Interviewer: A tryptophan, set on a helix among methionines and phenylalanines, is the most distinctive residue of this site. The target is a bacterial putative zinc ribbon domain-containing protein, possibly just one domain of it.

The target sequence is: MEERKFCQCCGMPLDKPADAGTEANGSPSADYCRYCYQKGAFTAPDATMDDIIAFNLKFNAENGHPFGPQEEAEKMMRSWFPTLKRWQKA

The starting design, a 63-residue helical minibinder, is: DEEDDEKEYALRTQAQPLIMYYKQNKESLSKEELEKLKKRIFKLLEKVDNYEAFKEELEEAFA

Computed backbone of the complex, before any changes:
Amino acid sequence: MEERKFCQCCGMPLDKPADAGTEANGSPSADYCRYCYQKGAFTAPDATMDDIIAFNLKFNAENGHPFGPQEEAEKMMRSWFPTLKRWQKA
Amino acid sequence: DEEDDEKEYALRTQAQPLIMYYKQNKESLSKEELEKLKKRIFKLLEKVDNYEAFKEELEEAFA
């Protein structure tokens, strides 16, 4: 379960150095990808988990459902994203 | 170019949820559903060139 690193905001795998986001001093983030985290801050600090899910469902519908039917894709995301640090309740 | 980056980004975010769903449900889903899901996972990973990140997990899941 801790063997792979994934963006703790959007779930993208961090399998390449270029995938990591950046801290304010330019160091690579250990937790977040370059799309979610830049210069020590979230790129969309006001986004909710529901916003991320809605983005991916729109992409799915517009691209011929590469993630499967809309309802199943939503279930998968609603099972996965709450395990990520950004979306965990404090 | 930006659209291609957004498409690849979205595809990369969905590989792990699909694989987890397969592993968690492989004993309860029908063989037809499992085969469709397996094919979808491979198609997704081929599009994003992300197979190496998931190779060991896929081998365990599909064994």
């Amino acid at each position: 379960m801790e063997e792979r690193k994934f963006c703790q905001c959007c779930g993208m795998p961090l399998d390449k150095p270029a995938d990591a986001g950046t801290e304010a001093n330019g160091s690579p983030s250990a937790d977040y990808c370059r799309y979610c985290y830049q210069k020590g801050a979230f790129t969309a600090p006001d986004a909710t988990m529901d916003d991320i899910i809605a983005f991916n469902l729109k992409f799915n519908a517009e691209n011929g459902h590469p993630f499967g039917p809309q309802e199943e894709a939503e279930k998968m995301m609603r099972s996965w994203f709450p395990t990520l640090k950004r979306w965990q309740k404090a | 170019d930006e659209e291609d980056d957004e498409k690849e980004y979205a595809l990369r975010t969905q590989a792990q949820p699909l694989i987890m769903y397969y592993k968690q449900n492989k004993e309860s889903l029908s063989k037809e559903e499992l085969e469709k899901l397996k094919k979808r996972i491979f198609k997704l990973l081929e599009k994003v060139d992300n197979y190496e990140a998931f190779k060991e997990e896929l081998e365990e899941a599909f064994a």

How is a replacement judged?

Designer: Structures and effects alike come from comparing computed models, not from measurement. Each step makes replacements in the best binder so far, the incumbent, and is judged against it.

Interviewer: Here is a claim: L to W at position 18, Y to A at 21 and K to Q at 55 make a better binder. Agree or disagree?

Designer: Disagree; predicted binding is worse. Positions 18 and 21 lie on the binder's first helix, and 55 on its third. Neither this variant nor the start has a reliable placement on the target, so contacts cannot explain the loss.

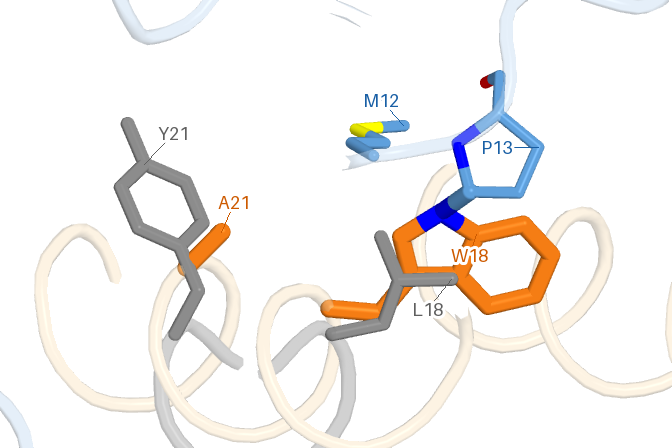
L to W at 18 and Y to A at 21 near target M12 and P13, with the old binder overlaid on the new pose, old side chains gray, new ones orange and target residues blue. Throughout, dashed lines are the polar contacts of just the one model drawn; the text counts only contacts that most of the models share.

Interviewer: What's the likely effect of A to N at position 53 and F to I at 54?

Designer: Likely a loss in binding. The third helix gains an amide and gives up an aromatic ring, but the pose remains too uncertain to interpret.

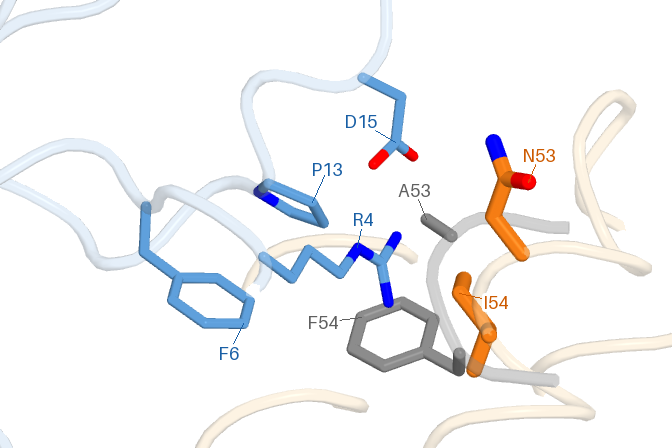
A to N at 53 and F to I at 54, with target R4, F6, P13 and D15.

Interviewer: Does it bind better with A to E at position 10 and L to F at 11?

Designer: No, worse, by prediction. Adding a charge and a ring to the first helix still yields no dependable pose. The start remains the incumbent.

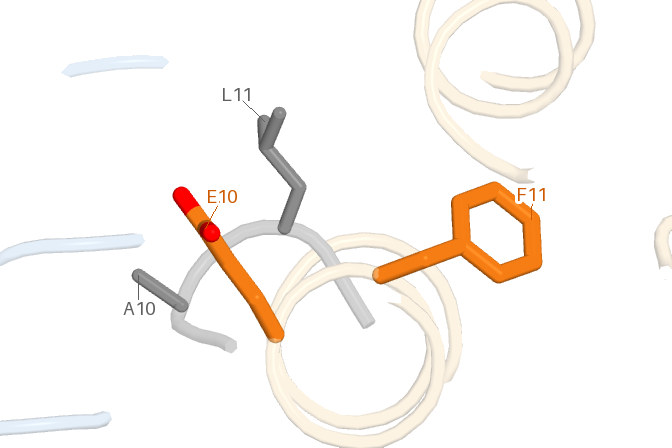
A to E at 10 and L to F at 11, with the old binder overlaid on the new pose.

Interviewer: Does P to V at position 17 improve binding, or is it a liability?

Designer: It greatly improves predicted binding and gives a new incumbent. A definite pose emerges, with binder V17 nestled among target F67, M76, M77, W80 and F81. Proline lacks the backbone hydrogen that a helix uses for bonding, so valine plausibly both repairs the first helix and fills a hydrophobic pocket.

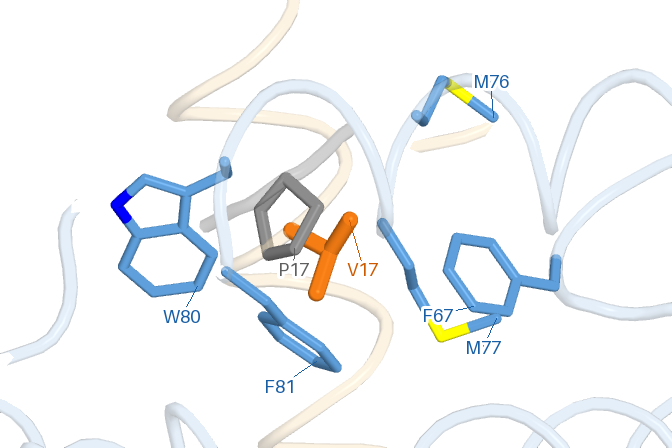
P to V at 17, with target F67, M76, M77, W80 and F81.

Interviewer: Would the variant with Q to M at position 14 and Y to F at 21 bind better or worse than the incumbent?

Designer: Neither; it is predicted to be about the same, and is not kept. Binder Q14 hydrogen-bonds to target N56, whereas methionine only rests against it and reaches target M77. New nonpolar contact may offset the lost bonds. Either ring at 21 meets target M76 and S79.

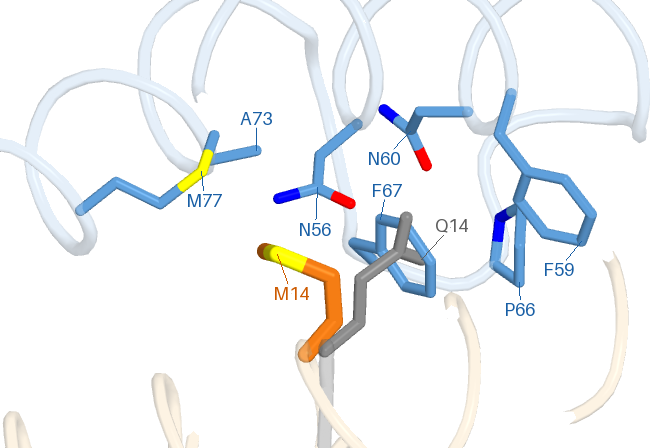
Q to M at 14, with target N56, F59, F67 and M77.

Interviewer: Do T to V at position 13, L to M at 18 and M to Q at 20 reduce affinity?

Designer: No, they raise predicted affinity, and all are carried forward. Valine at 13 swaps threonine's hydroxyl for a methyl, keeping target M12 and adding C10, which may suit that sulfur-containing patch. Binder position 18 still touches target F67 and M76, and 20 still touches target F6 and W80. Since these first-helix replacements arrive together, none earns the credit alone.

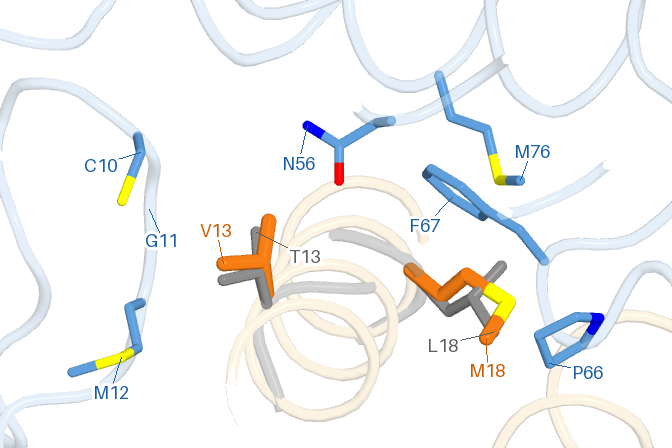
T to V at 13 and L to M at 18, with target C10, M12, F67 and M76.

Interviewer: Claim: A to I at position 10 with Q to M at 14 beats the incumbent. Agree or disagree?

Designer: Disagree; modelled binding is about equal, so the incumbent stays. Alanine at 10 touches target F59, and isoleucine extends to F55 and F67 too. Methionine again gives up the hydrogen bonds to target N56. The greasier surface brings no net benefit.

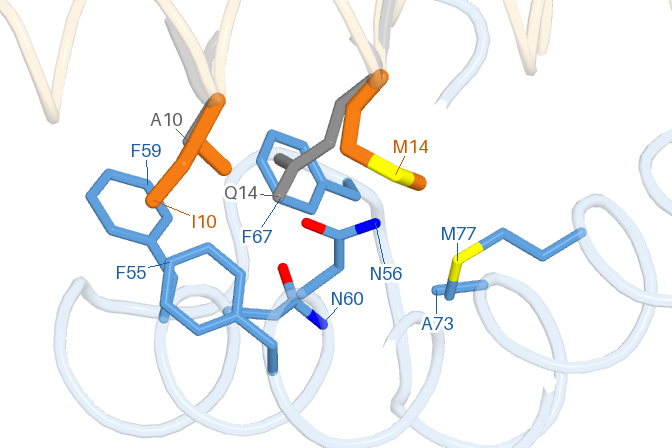
A to I at 10 and Q to M at 14, with target F55, N56, F59 and F67.

Interviewer: What's the likely effect of A to Y at position 53?

Designer: Likely no real change, and alanine stays. On the third helix, tyrosine trades a backbone hydrogen bond to target R4 for a bond to the backbone of target K5, and adds contact with P13. Meanwhile binder R12 loses its salt bridge to target D15, and binder E60 gains one to target K5. These exchanges may cancel.

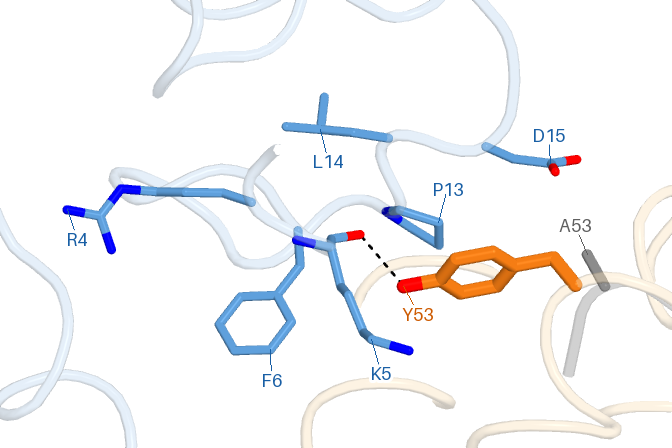
A to Y at 53, with target R4, K5, P13 and D15.

Interviewer: Does it bind better with V to N at position 17?

Designer: No, the prediction is worse, so valine stays. Asparagine keeps target M76, M77 and W80 but loses F67 and F81. It is close to valine in size, but its amide probably pays for shedding water in such a nonpolar pocket.

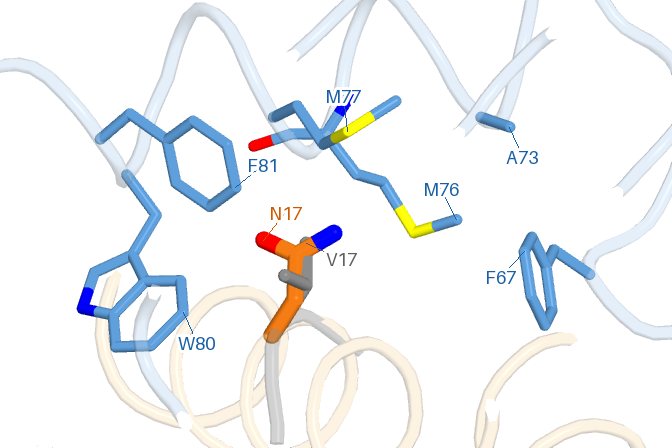
V to N at 17, with target F67, M76, M77, W80 and F81.

Interviewer: Is Y to I at position 9 with L to K at 44 an improvement or a liability?

Designer: A large predicted liability, and it is dropped. Binder Y9, on the first helix, spans target C10, M12, Y35 and F55; isoleucine reaches only M12 and Y35. On the second helix, lysine keeps leucine's contact with target P66 but brings a charge near that nonpolar ring. Either the lost coverage or the charge could be responsible.

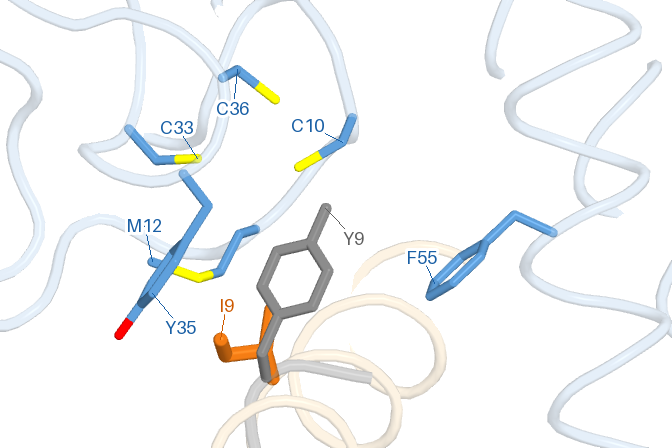
Y to I at 9, with target C10, M12, Y35 and F55.

Interviewer: Would the variant with A to N at position 10 bind better or worse?

Designer: Neither; computed binding is about the same, and alanine remains. Asparagine keeps target F59 and adds F55, while binder E6 and Y9 lose F55. The contact seems merely to change hands.

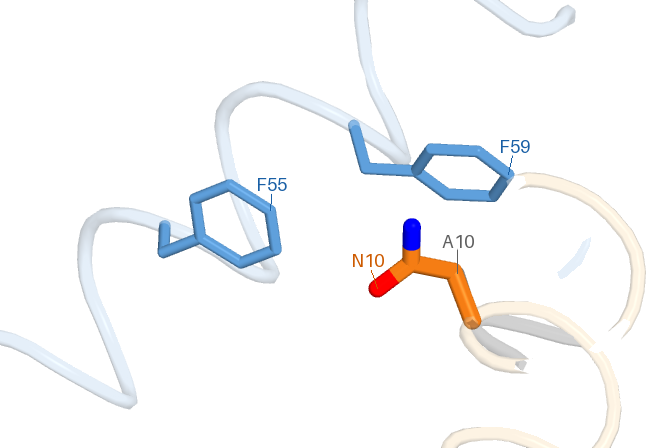
A to N at 10, with target F55 and F59.

Interviewer: Do Q to F at position 16 and F to M at 54 reduce affinity?

Designer: Yes, predicted affinity falls, so neither is kept. Phenylalanine at 16, on the first helix, still meets target F6, P13 and W80 but cannot make glutamine's hydrogen bond to target R4. Methionine at 54 keeps target P13 and also loses R4. Binder Q20 loses target F6, so the new ring may crowd its neighbors, though the replacements are not separated here.

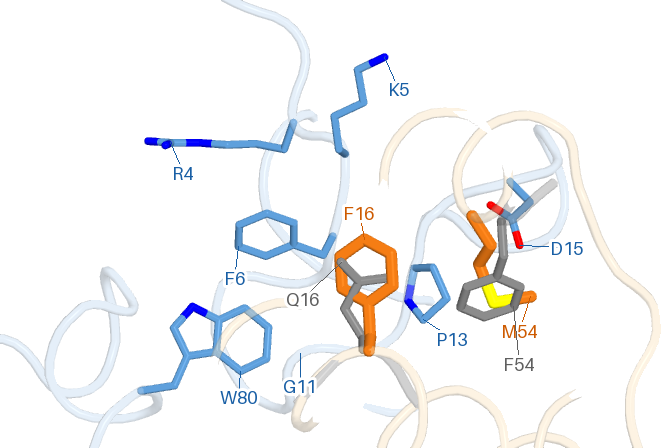
Q to F at 16 and F to M at 54, with target R4, F6, P13 and W80.

Interviewer: Claim: Q to M at position 16, Q to M at 24 and F to L at 54 make a better binder. Agree or disagree?

Designer: Disagree; they are predicted to be about equal, and the incumbent holds. Methionine at 16 adds target G11 to F6, P13 and W80, while methionine at 24 adds target S79 to W80. Positions 16 and 54 again lose target R4, which suggests that losing it does not by itself explain the previous step.

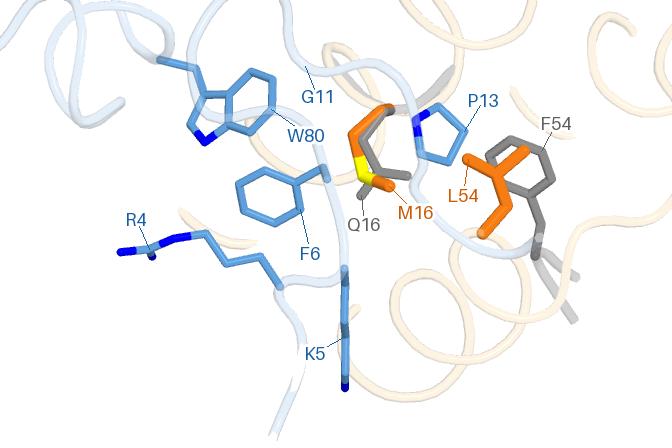
Q to M at 16 and F to L at 54, with target F6, G11, P13 and W80.

Interviewer: What's the likely effect of E to V at position 6?

Designer: Likely no real change, so glutamate stays. Early in the first helix, it lies against target F55, which the shorter valine only grazes. That contact appears to matter little.

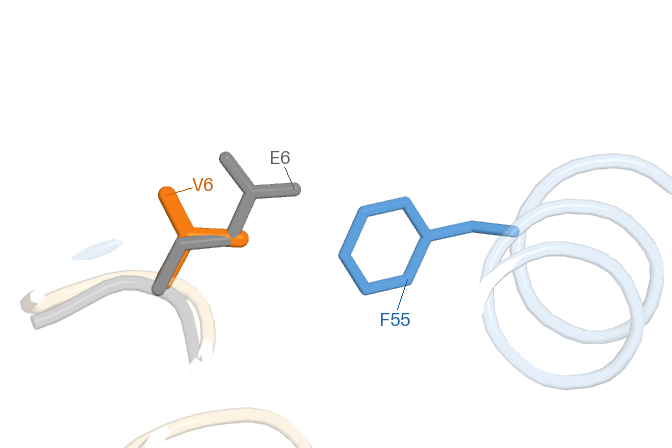
E to V at 6, with target F55.

Interviewer: Does it bind better with E to D at position 6 and Q to G at 16?

Designer: No, it is expected to bind worse, and is set aside. Aspartate makes no lasting contact, while glycine loses the bond to target R4 and scarcely reaches F6, P13 and W80. Since position 6 tolerates valine, I suspect glycine, which leaves a gap and tends to loosen helices.

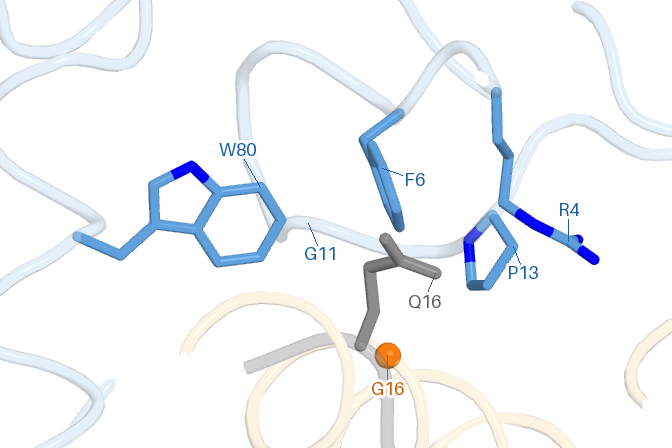
Q to G at 16, with target R4, F6, P13 and W80.

Interviewer: Do Q to F at position 16, Q to W at 20 and Y to A at 21 improve binding, or are they a liability?

Designer: They are a severe predicted liability, and are discarded. In the incumbent, Q16 and Q20 both touch target F6 and W80, and binder Y21 covers target M76 and S79. The variant has no trustworthy pose. Bulky rings a helical turn apart may compete for space while alanine strips away contact, but that is conjecture.

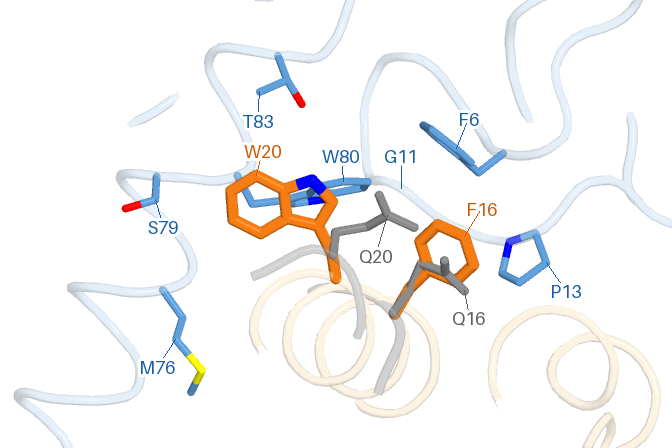
Q to F at 16 and Q to W at 20, with target F6, P13, S79 and W80.

Interviewer: Would the variant with E to L at position 6, K to F at 7 and Q to V at 14 bind the target better or worse than the incumbent?

Designer: Neither; the prediction is about the same, so it is not adopted. Position 6 moves from target F55 to Y35, and phenylalanine at 7 adds target N63 to F59. Valine at 14 forfeits the bonds to target N56 but touches F59, P66 and F67. Again, nonpolar contact seems able to stand in for those bonds.

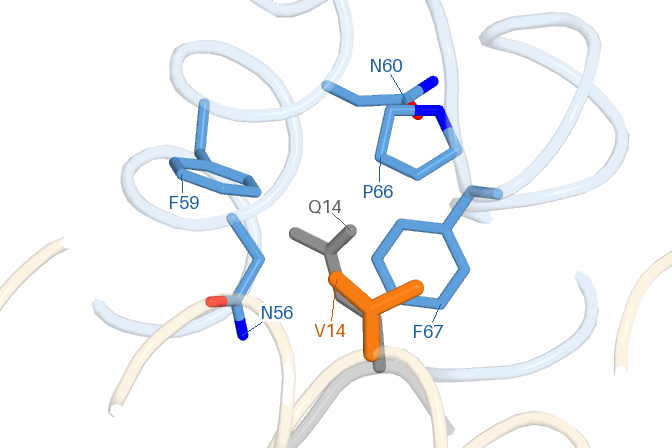
Q to V at 14, with target N56, F59, P66 and F67.

Interviewer: Do L to Y at position 11 and Q to M at 16 reduce affinity?

Designer: No, they raise computed affinity, and both enter the incumbent. Tyrosine meets target F59 and P66, as leucine does, and its flat ring may suit theirs. Methionine gives up the bond to target R4 and adds G11 to F6, P13 and W80. On the second helix, binder R40 and K47 now reach target F67 and P66, respectively. Methionine at 16 also appears in a neutral combination, so the credit cannot be assigned.

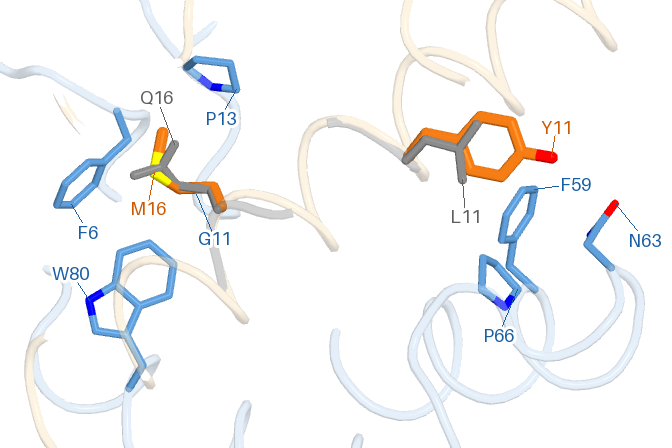
L to Y at 11 and Q to M at 16, with target F6, G11, P13, F59, P66 and W80.

Interviewer: Claim: D to E at position 5 makes a better binder. Agree or disagree?

Designer: Disagree; predicted binding is about equal, and aspartate stays. Near the start of the first helix, it hydrogen-bonds to target Y35, whereas the longer glutamate finds no steady partner. That bond appears dispensable.

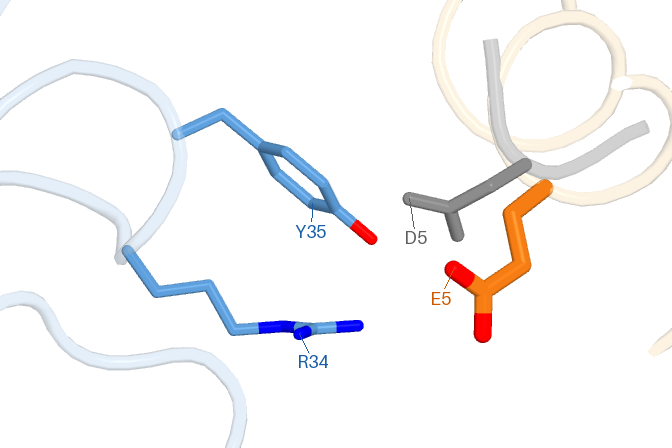
D to E at 5, with target R34 and Y35.

Interviewer: Which design is best overall?

Designer: The one carrying L to Y at position 11, T to V at 13, Q to M at 16, P to V at 17, L to M at 18 and M to Q at 20. It is predicted to bind far better than the start, with a confidently modelled interface.

Its sequence is: DEEDDEKEYAYRVQAMVMIQYYKQNKESLSKEELEKLKKRIFKLLEKVDNYEAFKEELEEAFA

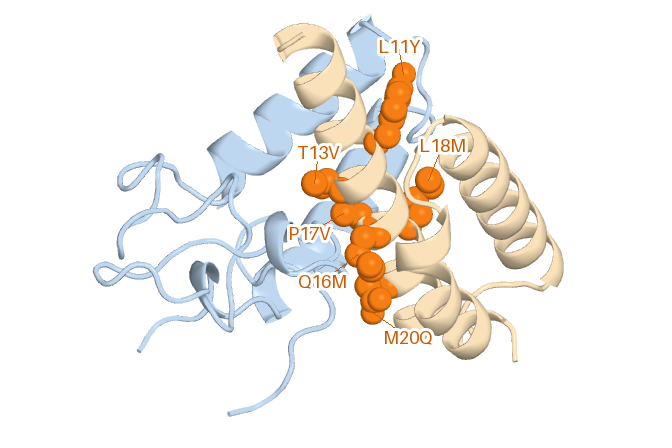
The final complex, with the target pale blue, the binder pale orange and side chains that differ from the start as orange spheres.

Interviewer: What does this target want from a binder?

Designer: The predictions favor an unbroken first helix with a largely hydrophobic face. The clearest preference is at binder position 17, where compact, nonpolar valine fits among target F67, M76, M77, W80 and F81.

Evidence from combined replacements supports tyrosine at 9 and valine at 13 against target C10 and M12, tyrosine at 11 against target F59 and P66, and methionine at 18 against target F67 and M76. Beside target F6 and W80, it favors flexible, unbranched chains: methionine at 16 and glutamine at 20. Binder positions 5, 6, 10, 14 and 53 accept some alternatives without predicted gain.

The predictions argue against proline or asparagine at 17. Less directly, they disfavor glycine or phenylalanine at 16, large rings at 16 and 20 combined with alanine at 21, and a smaller side chain at 9 paired with lysine at 44.